Mutating a minibinder against a pentapeptide repeat protein

The target was a pentapeptide repeat-containing protein from the Bacteroidota/Chlorobiota group, possibly a single domain of it. Its binding site spanned strands and loops, with acidic and polar side chains beside a hydrophobic patch.

Target sequence: MSQEFQQDQVFEKIDYTQQTFPKGEYDNCTFVDCKFEGVYMDAISFLECTFDTCDMTNAKVKNASFNEVDFLNCKLLGVDFSKCTDFLFSVTFQDCRLELASFAELKIKQTTFRTSNLREADFTGTNLENSVFDDCDLTAAIFENTNLGKADFSSAYNYNIDPTVNQIKKAKFSRSEIHGLLYKYDIKITS

Starting binder, 87 residues: NKVQRRIESQLTRFQDRFDRIYARYEGYVAAGGNDEEVRQELMEMLRFLIMRMNKMYARMRHSMTDAQKRELFSILNKAIAVLRKLQ

In silico complex, binder last:
Amino acid sequence: MSQEFQQDQVFEKIDYTQQTFPKGEYDNCTFVDCKFEGVYMDAISFLECTFDTCDMTNAKVKNASFNEVDFLNCKLLGVDFSKCTDFLFSVTFQDCRLELASFAELKIKQTTFRTSNLREADFTGTNLENSVFDDCDLTAAIFENTNLGKADFSSAYNYNIDPTVNQIKKAKFSRSEIHGLLYKYDIKITS
Amino acid sequence: NKVQRRIESQLTRFQDRFDRIYARYEGYVAAGGNDEEVRQELMEMLRFLIMRMNKMYARMRHSMTDAQKRELFSILNKAIAVLRKLQ
Repeated sequence: MSQEFQQDQVFEKIDYTQQTFPKGEYDNCTFVDCKFEGVYMDAISFLECTFDTCDMTNAKVKNASFNEVDFLNCKLLGVDFSKCTDFLFSVTFQDCRLELASFAELKIKQTTFRTSNLREADFTGTNLENSVFDDCDLTAAIFENTNLGKADFSSAYNYNIDPTVNQIKKAKFSRSEIHGLLYKYDIKITS
Repeated sequence: NKVQRRIESQLTRFQDRFDRIYARYEGYVAAGGNDEEVRQELMEMLRFLIMRMNKMYARMRHSMTDAQKRELFSILNKAIAVLRKLQ
């Protein structure tokens, strides 16, 4: 069994597109300014890790585990988190590019997305109860059969959320973006 | 030394992790103790923490002081006790 175990390490400025990213478990590790574009992370376990300023565009994460993992200033374009194991999946995102990322069918209650680009992200069937979208661009993000109970969209913008197919009980929406709940009805809203 | 600092760091992380789980357990009990989804999540967190502590002991026991072993087993026994209450 060629499983790597790394603990309490900082990996800085490593280009994993040009060298092997060891399979195994990473515990309390920090990746700073590392390149993971298109890299296969299948079945790798991340526990209490931080990815800081990493390019993870189209990284493959099938059966990967993310338990209490923070992403700071990362490119996560096209990452399909719906393929991750759901075992204690827990993440935060700050200053991230998450265009076209998928969170479909995940249970990610009380998750914070802060100052992040979520254009065309897929939240179909996602449980986002009590989650926060702080200063997030949700243009063309997909919300279908999504639990948004008590979710906070107060500073989010450009969302299109159909209230008839999503749970929005006690969710917060700003007055300036409330029209995002009405696109289904093809109405004219005047100033 | 580096080995002793690593052991102490891990014990602190286990204690902090248990304290967060326990706080959530207290909330579950205060809310009536019948939210099956929360119950299952708590059990998963506790099983994982217990497994992590057992692996650390197996890996490091010959480098641990008696006090460190007692601290580890104190956390471990508390985690097992809560897990049994949830089962």

The structures and binding changes described here were all predicted by computation, and none was measured. Each mutant was made from and compared with the reference, meaning the best design so far. Residues belong to the binder unless marked as the target's.

1. R13H and R59V changed both contacting helices. On helix 1, Arg13 had formed salt bridges with target Asp27 and Glu48 and rested against target Asn28; on helix 2, Arg59 had lain against target Phe5. This mutant was predicted to be a far weaker binder than the start. It had no reliable binding pose, and neither mutation could be blamed individually.

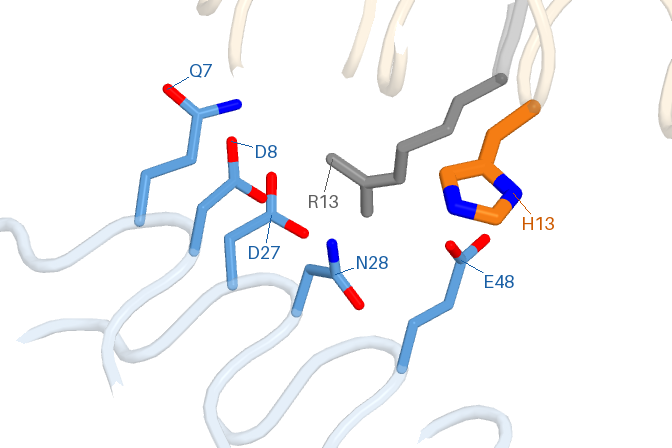
R13H near target Asp27, Asn28 and Glu48, with the old side chain gray, the new one orange and target residues blue. Here and below, any dashes link polar atoms that lie close in one sampled model; the text counts only contacts that most of the models share.

2. E44I replaced a helix 2 glutamate that grazed target Phe87 and Leu88. In the model, it left binding about the same. Isoleucine settled against both residues, but the added hydrophobic contact apparently bought little.

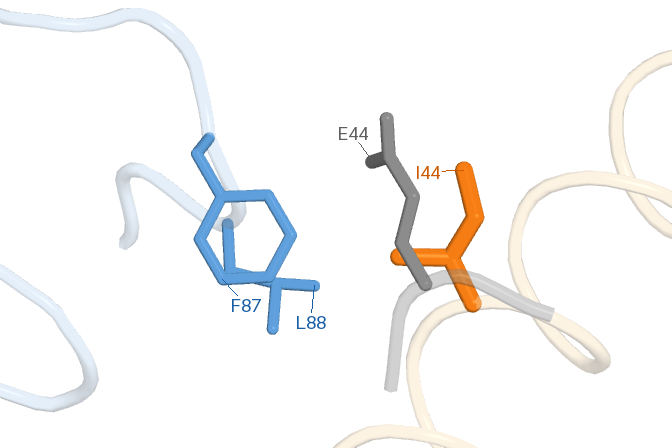
E44I beside target Phe87 and Leu88.

3. E44Y changed the same glutamate, while R59V replaced the arginine against target Phe5. Predicted target engagement was greatly reduced, and no dependable pose emerged. Sharing R59V with the first mutant made valine a suspect, though it was not isolated.

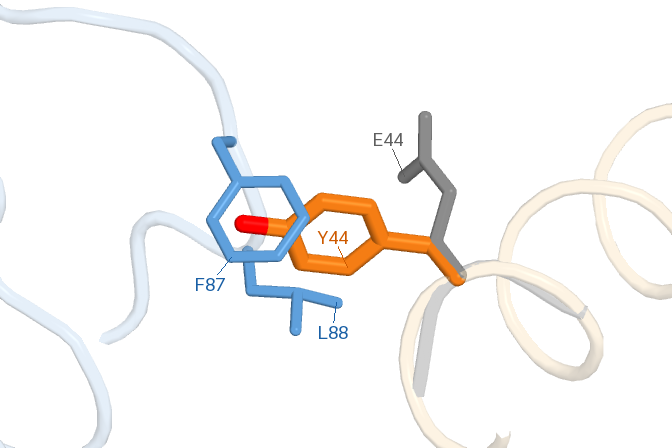
E44Y laid onto the reference pose, with target Phe87 and Leu88.

4. R59K alone put lysine where arginine met target Phe5. Afterward, expected affinity was roughly level with the reference. Lysine only brushed the ring, suggesting that close packing was dispensable, at least with a long, positive side chain retained.

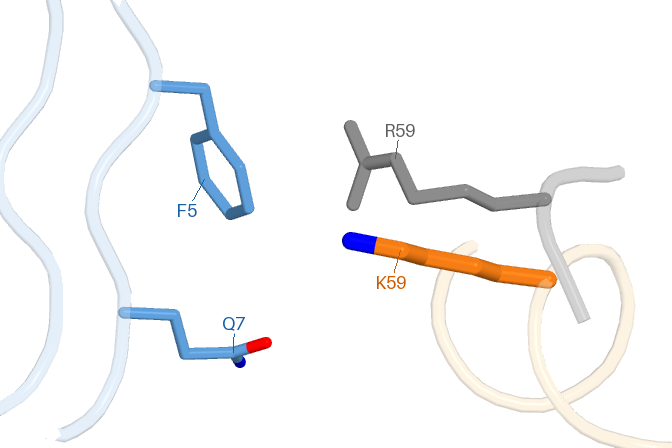
R59K near target Phe5 and Gln7.

5. R6F replaced a helix 1 arginine that skimmed target Gln7, Asp8 and Gln9, and E41L replaced a helix 2 glutamate with no consistent target partner. The mutant was a weaker predicted binder. It docked differently, with Phe6 against target Leu47, Phe87 and Leu88, and Leu41 unengaged. The new ring may have drawn helix 1 toward that hydrophobic patch.

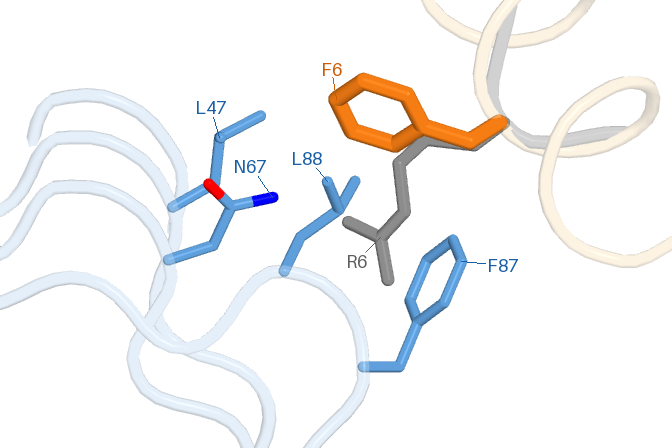
R6F with the old binder laid onto the new pose, near target Leu47, Phe87 and Leu88.

6. R17L and R59M replaced the helix 1 arginine salt-bridged to target Glu48 and Glu68 and the arginine against target Phe5. In the model, the pair left the binder much worse at binding. The pose was uncertain. Leucine cannot pair with acids, a plausible cost, but R59M may also have contributed.

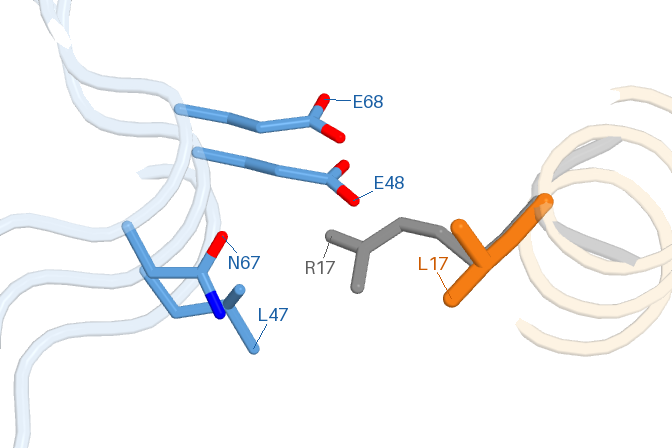
R17L laid onto the reference pose, near target Glu48 and Glu68.

7. R6Q and Q10S altered helix 1, where Arg6 had skimmed target Gln7 through Gln9 and Gln10 had leaned on target Gln7. The binder showed a predicted gain in affinity and became the reference. Gln6 packed against target Gln7 with hydrogen bonds involving the backbone, Ser10 hydrogen-bonded to the same residue, and unchanged Ser9 gained a hydrogen bond to target Asp8. This polar network probably helped, with credit belonging to the pair.

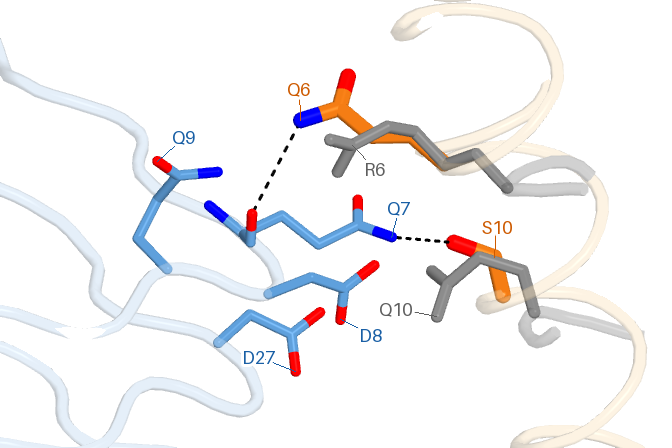
R6Q and Q10S beside target Gln7, Asp8 and Gln9.

8. R13S shortened the side chain bridging target Asp27 and Glu48. Computed engagement fell sharply. Ser13 made no lasting contact, Gln6 lost its packing on target Gln7, and Glu41 lost a salt bridge to target Lys109. Arg52 picked up target Asp27, but apparently could not compensate for the missing arginine.

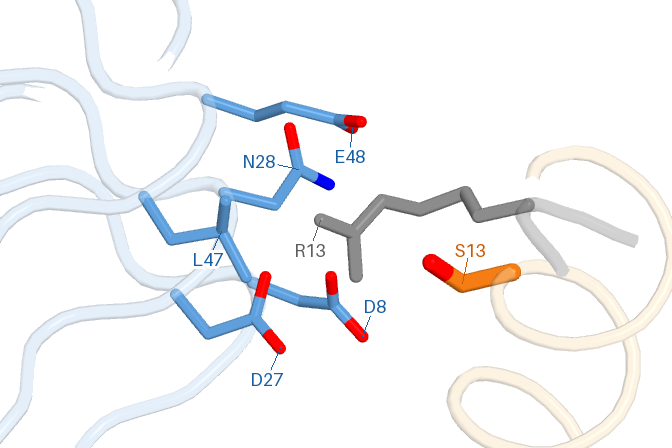
R13S near target Asp27, Asn28 and Glu48.

9. E44D and R47G changed helix 2, where Glu44 now rested on target Phe87 and Arg47 had no regular target partner. The mutant was predicted to bind more strongly, and both mutations were carried forward. Asp44 still met target Phe87 and Gly47 stayed unengaged, so the contacts did not explain the gain.

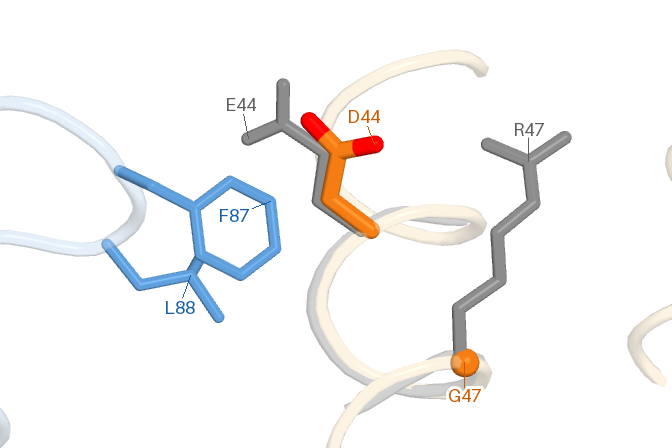
E44D and R47G with target Phe87 and Leu88.

10. R52L replaced a helix 2 arginine that bridged target Asp27 and Glu48 and lay against target Leu47. In the model, it left the binder better at binding, and this became the reference. Leu52 kept the contact with target Leu47, Phe48 gained one with target Asn67, and Arg17 lost its packing on target Glu68. Leucine probably suited its hydrophobic neighbor, while Arg13 already served both acids.

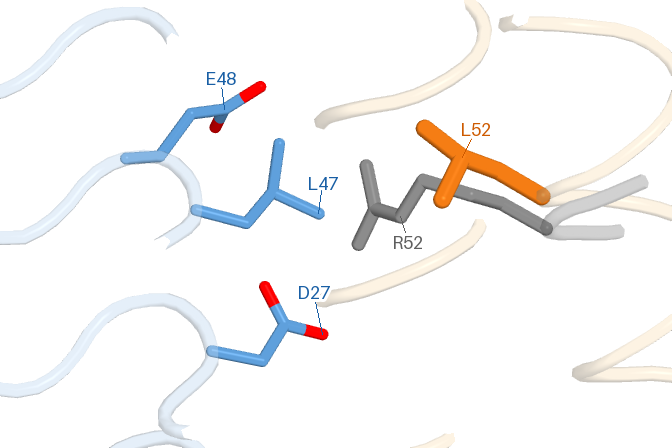
R52L beside target Asp27, Leu47 and Glu48.

11. R5L and R13K replaced two helix 1 arginines, one grazing target Asp8 and the other bridging target Asp27 and Glu48. Predicted engagement was far below the reference. Leu5 had no stable contact, yet Lys13 kept both bridges and the packing on target Asn28. Arginine's broader hydrogen-bonding group may matter, but the contacts did not establish that or clear R5L.

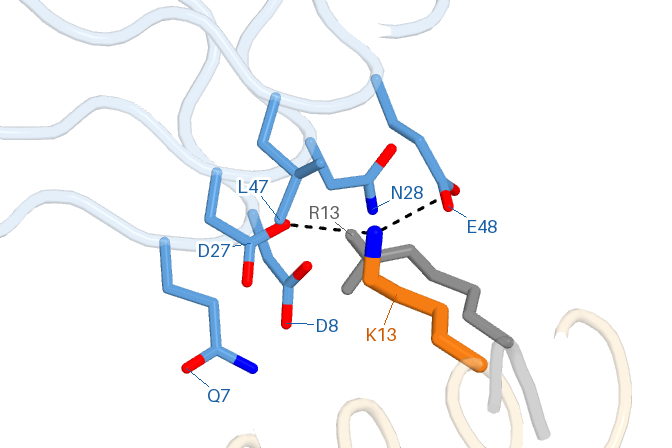
R13K near target Asp27, Asn28 and Glu48.

12. F48N removed the helix 2 ring nestled among target Leu47, Asn67, Phe87 and Leu88, and R59V replaced the arginine at target Phe5. A large loss in predicted affinity followed, with no trustworthy pose. A small polar residue probably suited the hydrophobic patch poorly, although R59V confounded the comparison.

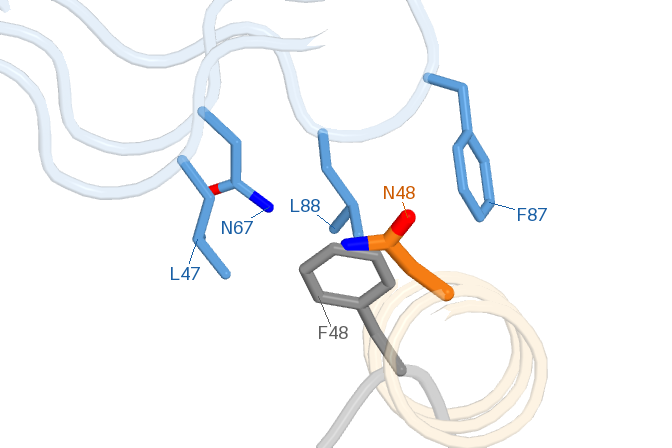
F48N among target Leu47, Asn67, Phe87 and Leu88.

13. K2E and E36K reversed two charges: Lys2 on helix 1 had brushed target Gln9, and Glu36 on helix 2 had no persistent target contact. The mutant was predicted to be about equally effective and was not kept. Glu2 hydrogen-bonded to target Gln9, while Lys36 stayed free. The new bond perhaps did little more than replace one to water.

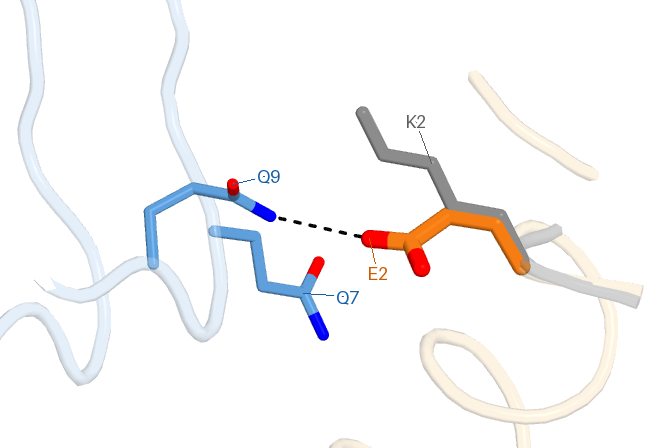
K2E near target Gln7 and Gln9.

14. R17H replaced the arginine that bridged target Glu48 and Glu68 and hydrogen-bonded to target Asn67. In the model, it left binding far worse. His17 touched and hydrogen-bonded to target Glu48, but both salt bridges vanished and Phe48 lost its packing on target Leu47. Shorter and mostly neutral, histidine likely lacked the necessary reach and charge.

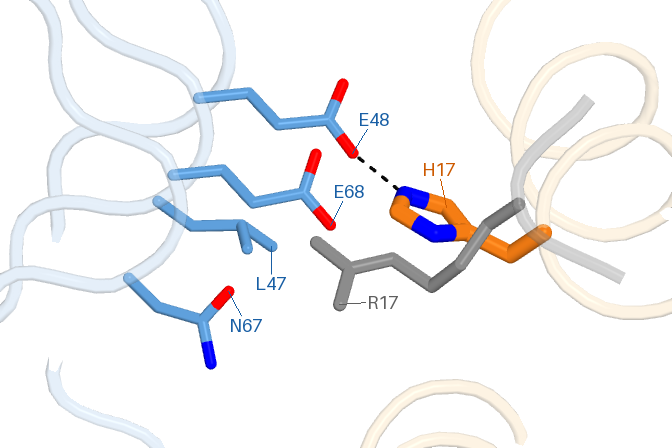
R17H near target Glu48, Asn67 and Glu68.

15. R20K replaced a helix 1 arginine paired with target Glu68, and F48S removed the ring on the target's hydrophobic patch. Computed engagement dropped steeply. Lys20 found no steady partner, Ser48 merely grazed target Asn67 and Leu88, and Arg17 lost its bridge to target Glu68. Lost packing and lost charge pairing could both have mattered.

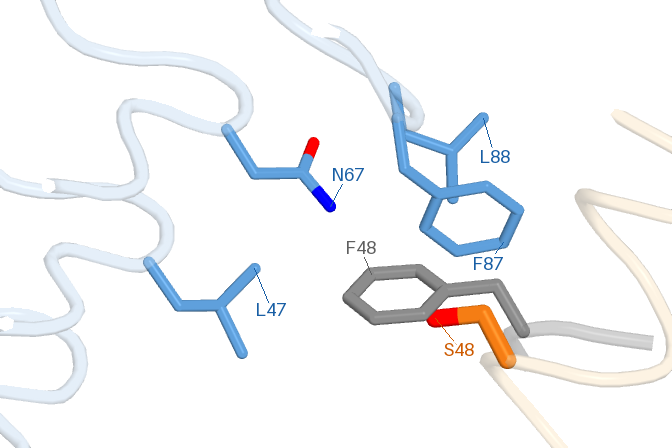
F48S among target Leu47, Asn67, Phe87 and Leu88.

16. Q6M and D19R changed helix 1, where Gln6 hydrogen-bonded to target Gln7 and Asp19 had no regular target contact. Expected affinity stayed near that of the reference, which was retained. Met6 lost the side-chain hydrogen bond but kept the packing and its own backbone bond, which may have sufficed. Arg19 remained unengaged.

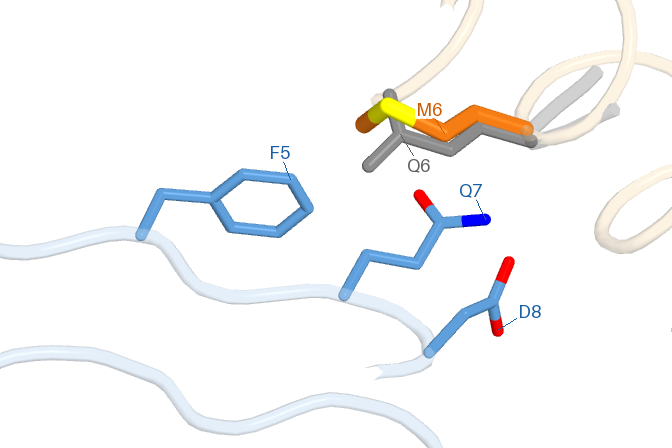
Q6M beside target Phe5, Gln7 and Asp8.

17. L42I and M53I exchanged helix 2 hydrophobic residues that lacked sustained target contact. The mutant was predicted to bind about as well as the reference and was not adopted. Neither isoleucine engaged the target, and a new hydrogen bond from Arg24 to target Gln110 brought no evident benefit.

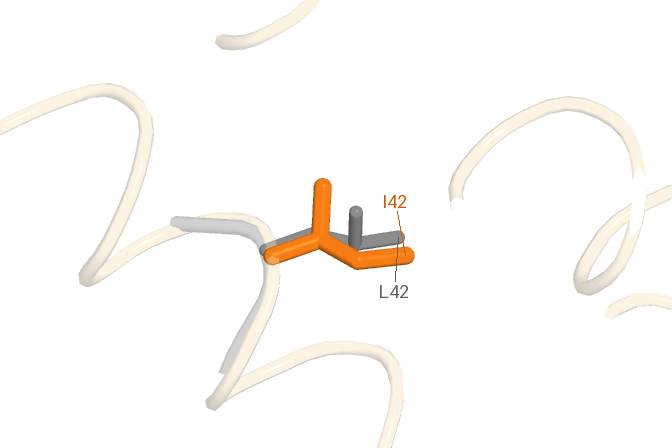
L42I, with no target residue close enough to draw.

The best design overall was mutant 10, carrying R6Q, Q10S, E44D, R47G and R52L. It had a confidently modelled interface and was predicted to bind far better than the start.

Final sequence: NKVQRQIESSLTRFQDRFDRIYARYEGYVAAGGNDEEVRQELMDMLGFLIMLMNKMYARMRHSMTDAQKRELFSILNKAIAVLRKLQ

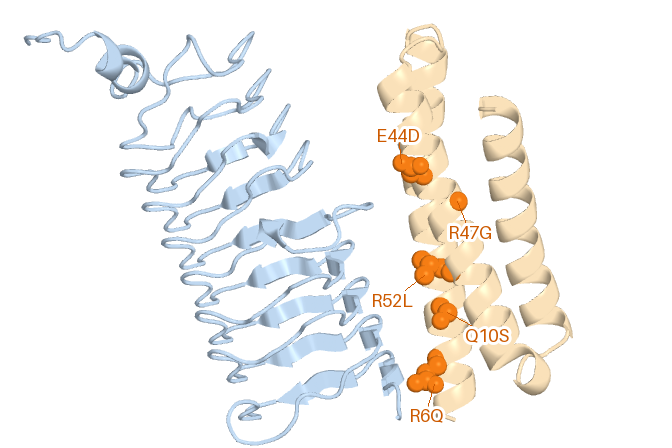
The final complex, with the target pale blue, the binder pale orange and side chains differing from the start as orange spheres.

Against this target, the predictions favored arginines at binder positions 13 and 17, facing target Asp27, Glu48 and Glu68. They also favored hydrophobic cover for target Leu47, Phe87 and Leu88, supplied by Leu52 and Phe48, although Phe48 was only changed alongside other residues. Near target Gln7, Gln6 and Ser10 were favored together, with methionine tolerated at 6. Asp44 and Gly47 helped as a pair for unclear reasons. Further salt bridges joined Arg20 to target Glu68, Glu37 and Glu41 to target Lys109, and Lys55 to target Glu25.

The predictions argued against shortening or neutralizing Arg13 or Arg17 and, less directly, against small polar residues at 48 or phenylalanine at 6. Arginine or lysine looked safest at 59, since every double mutant with a neutral residue there fared far worse. Extra contacts alone were a poor guide to predicted binding.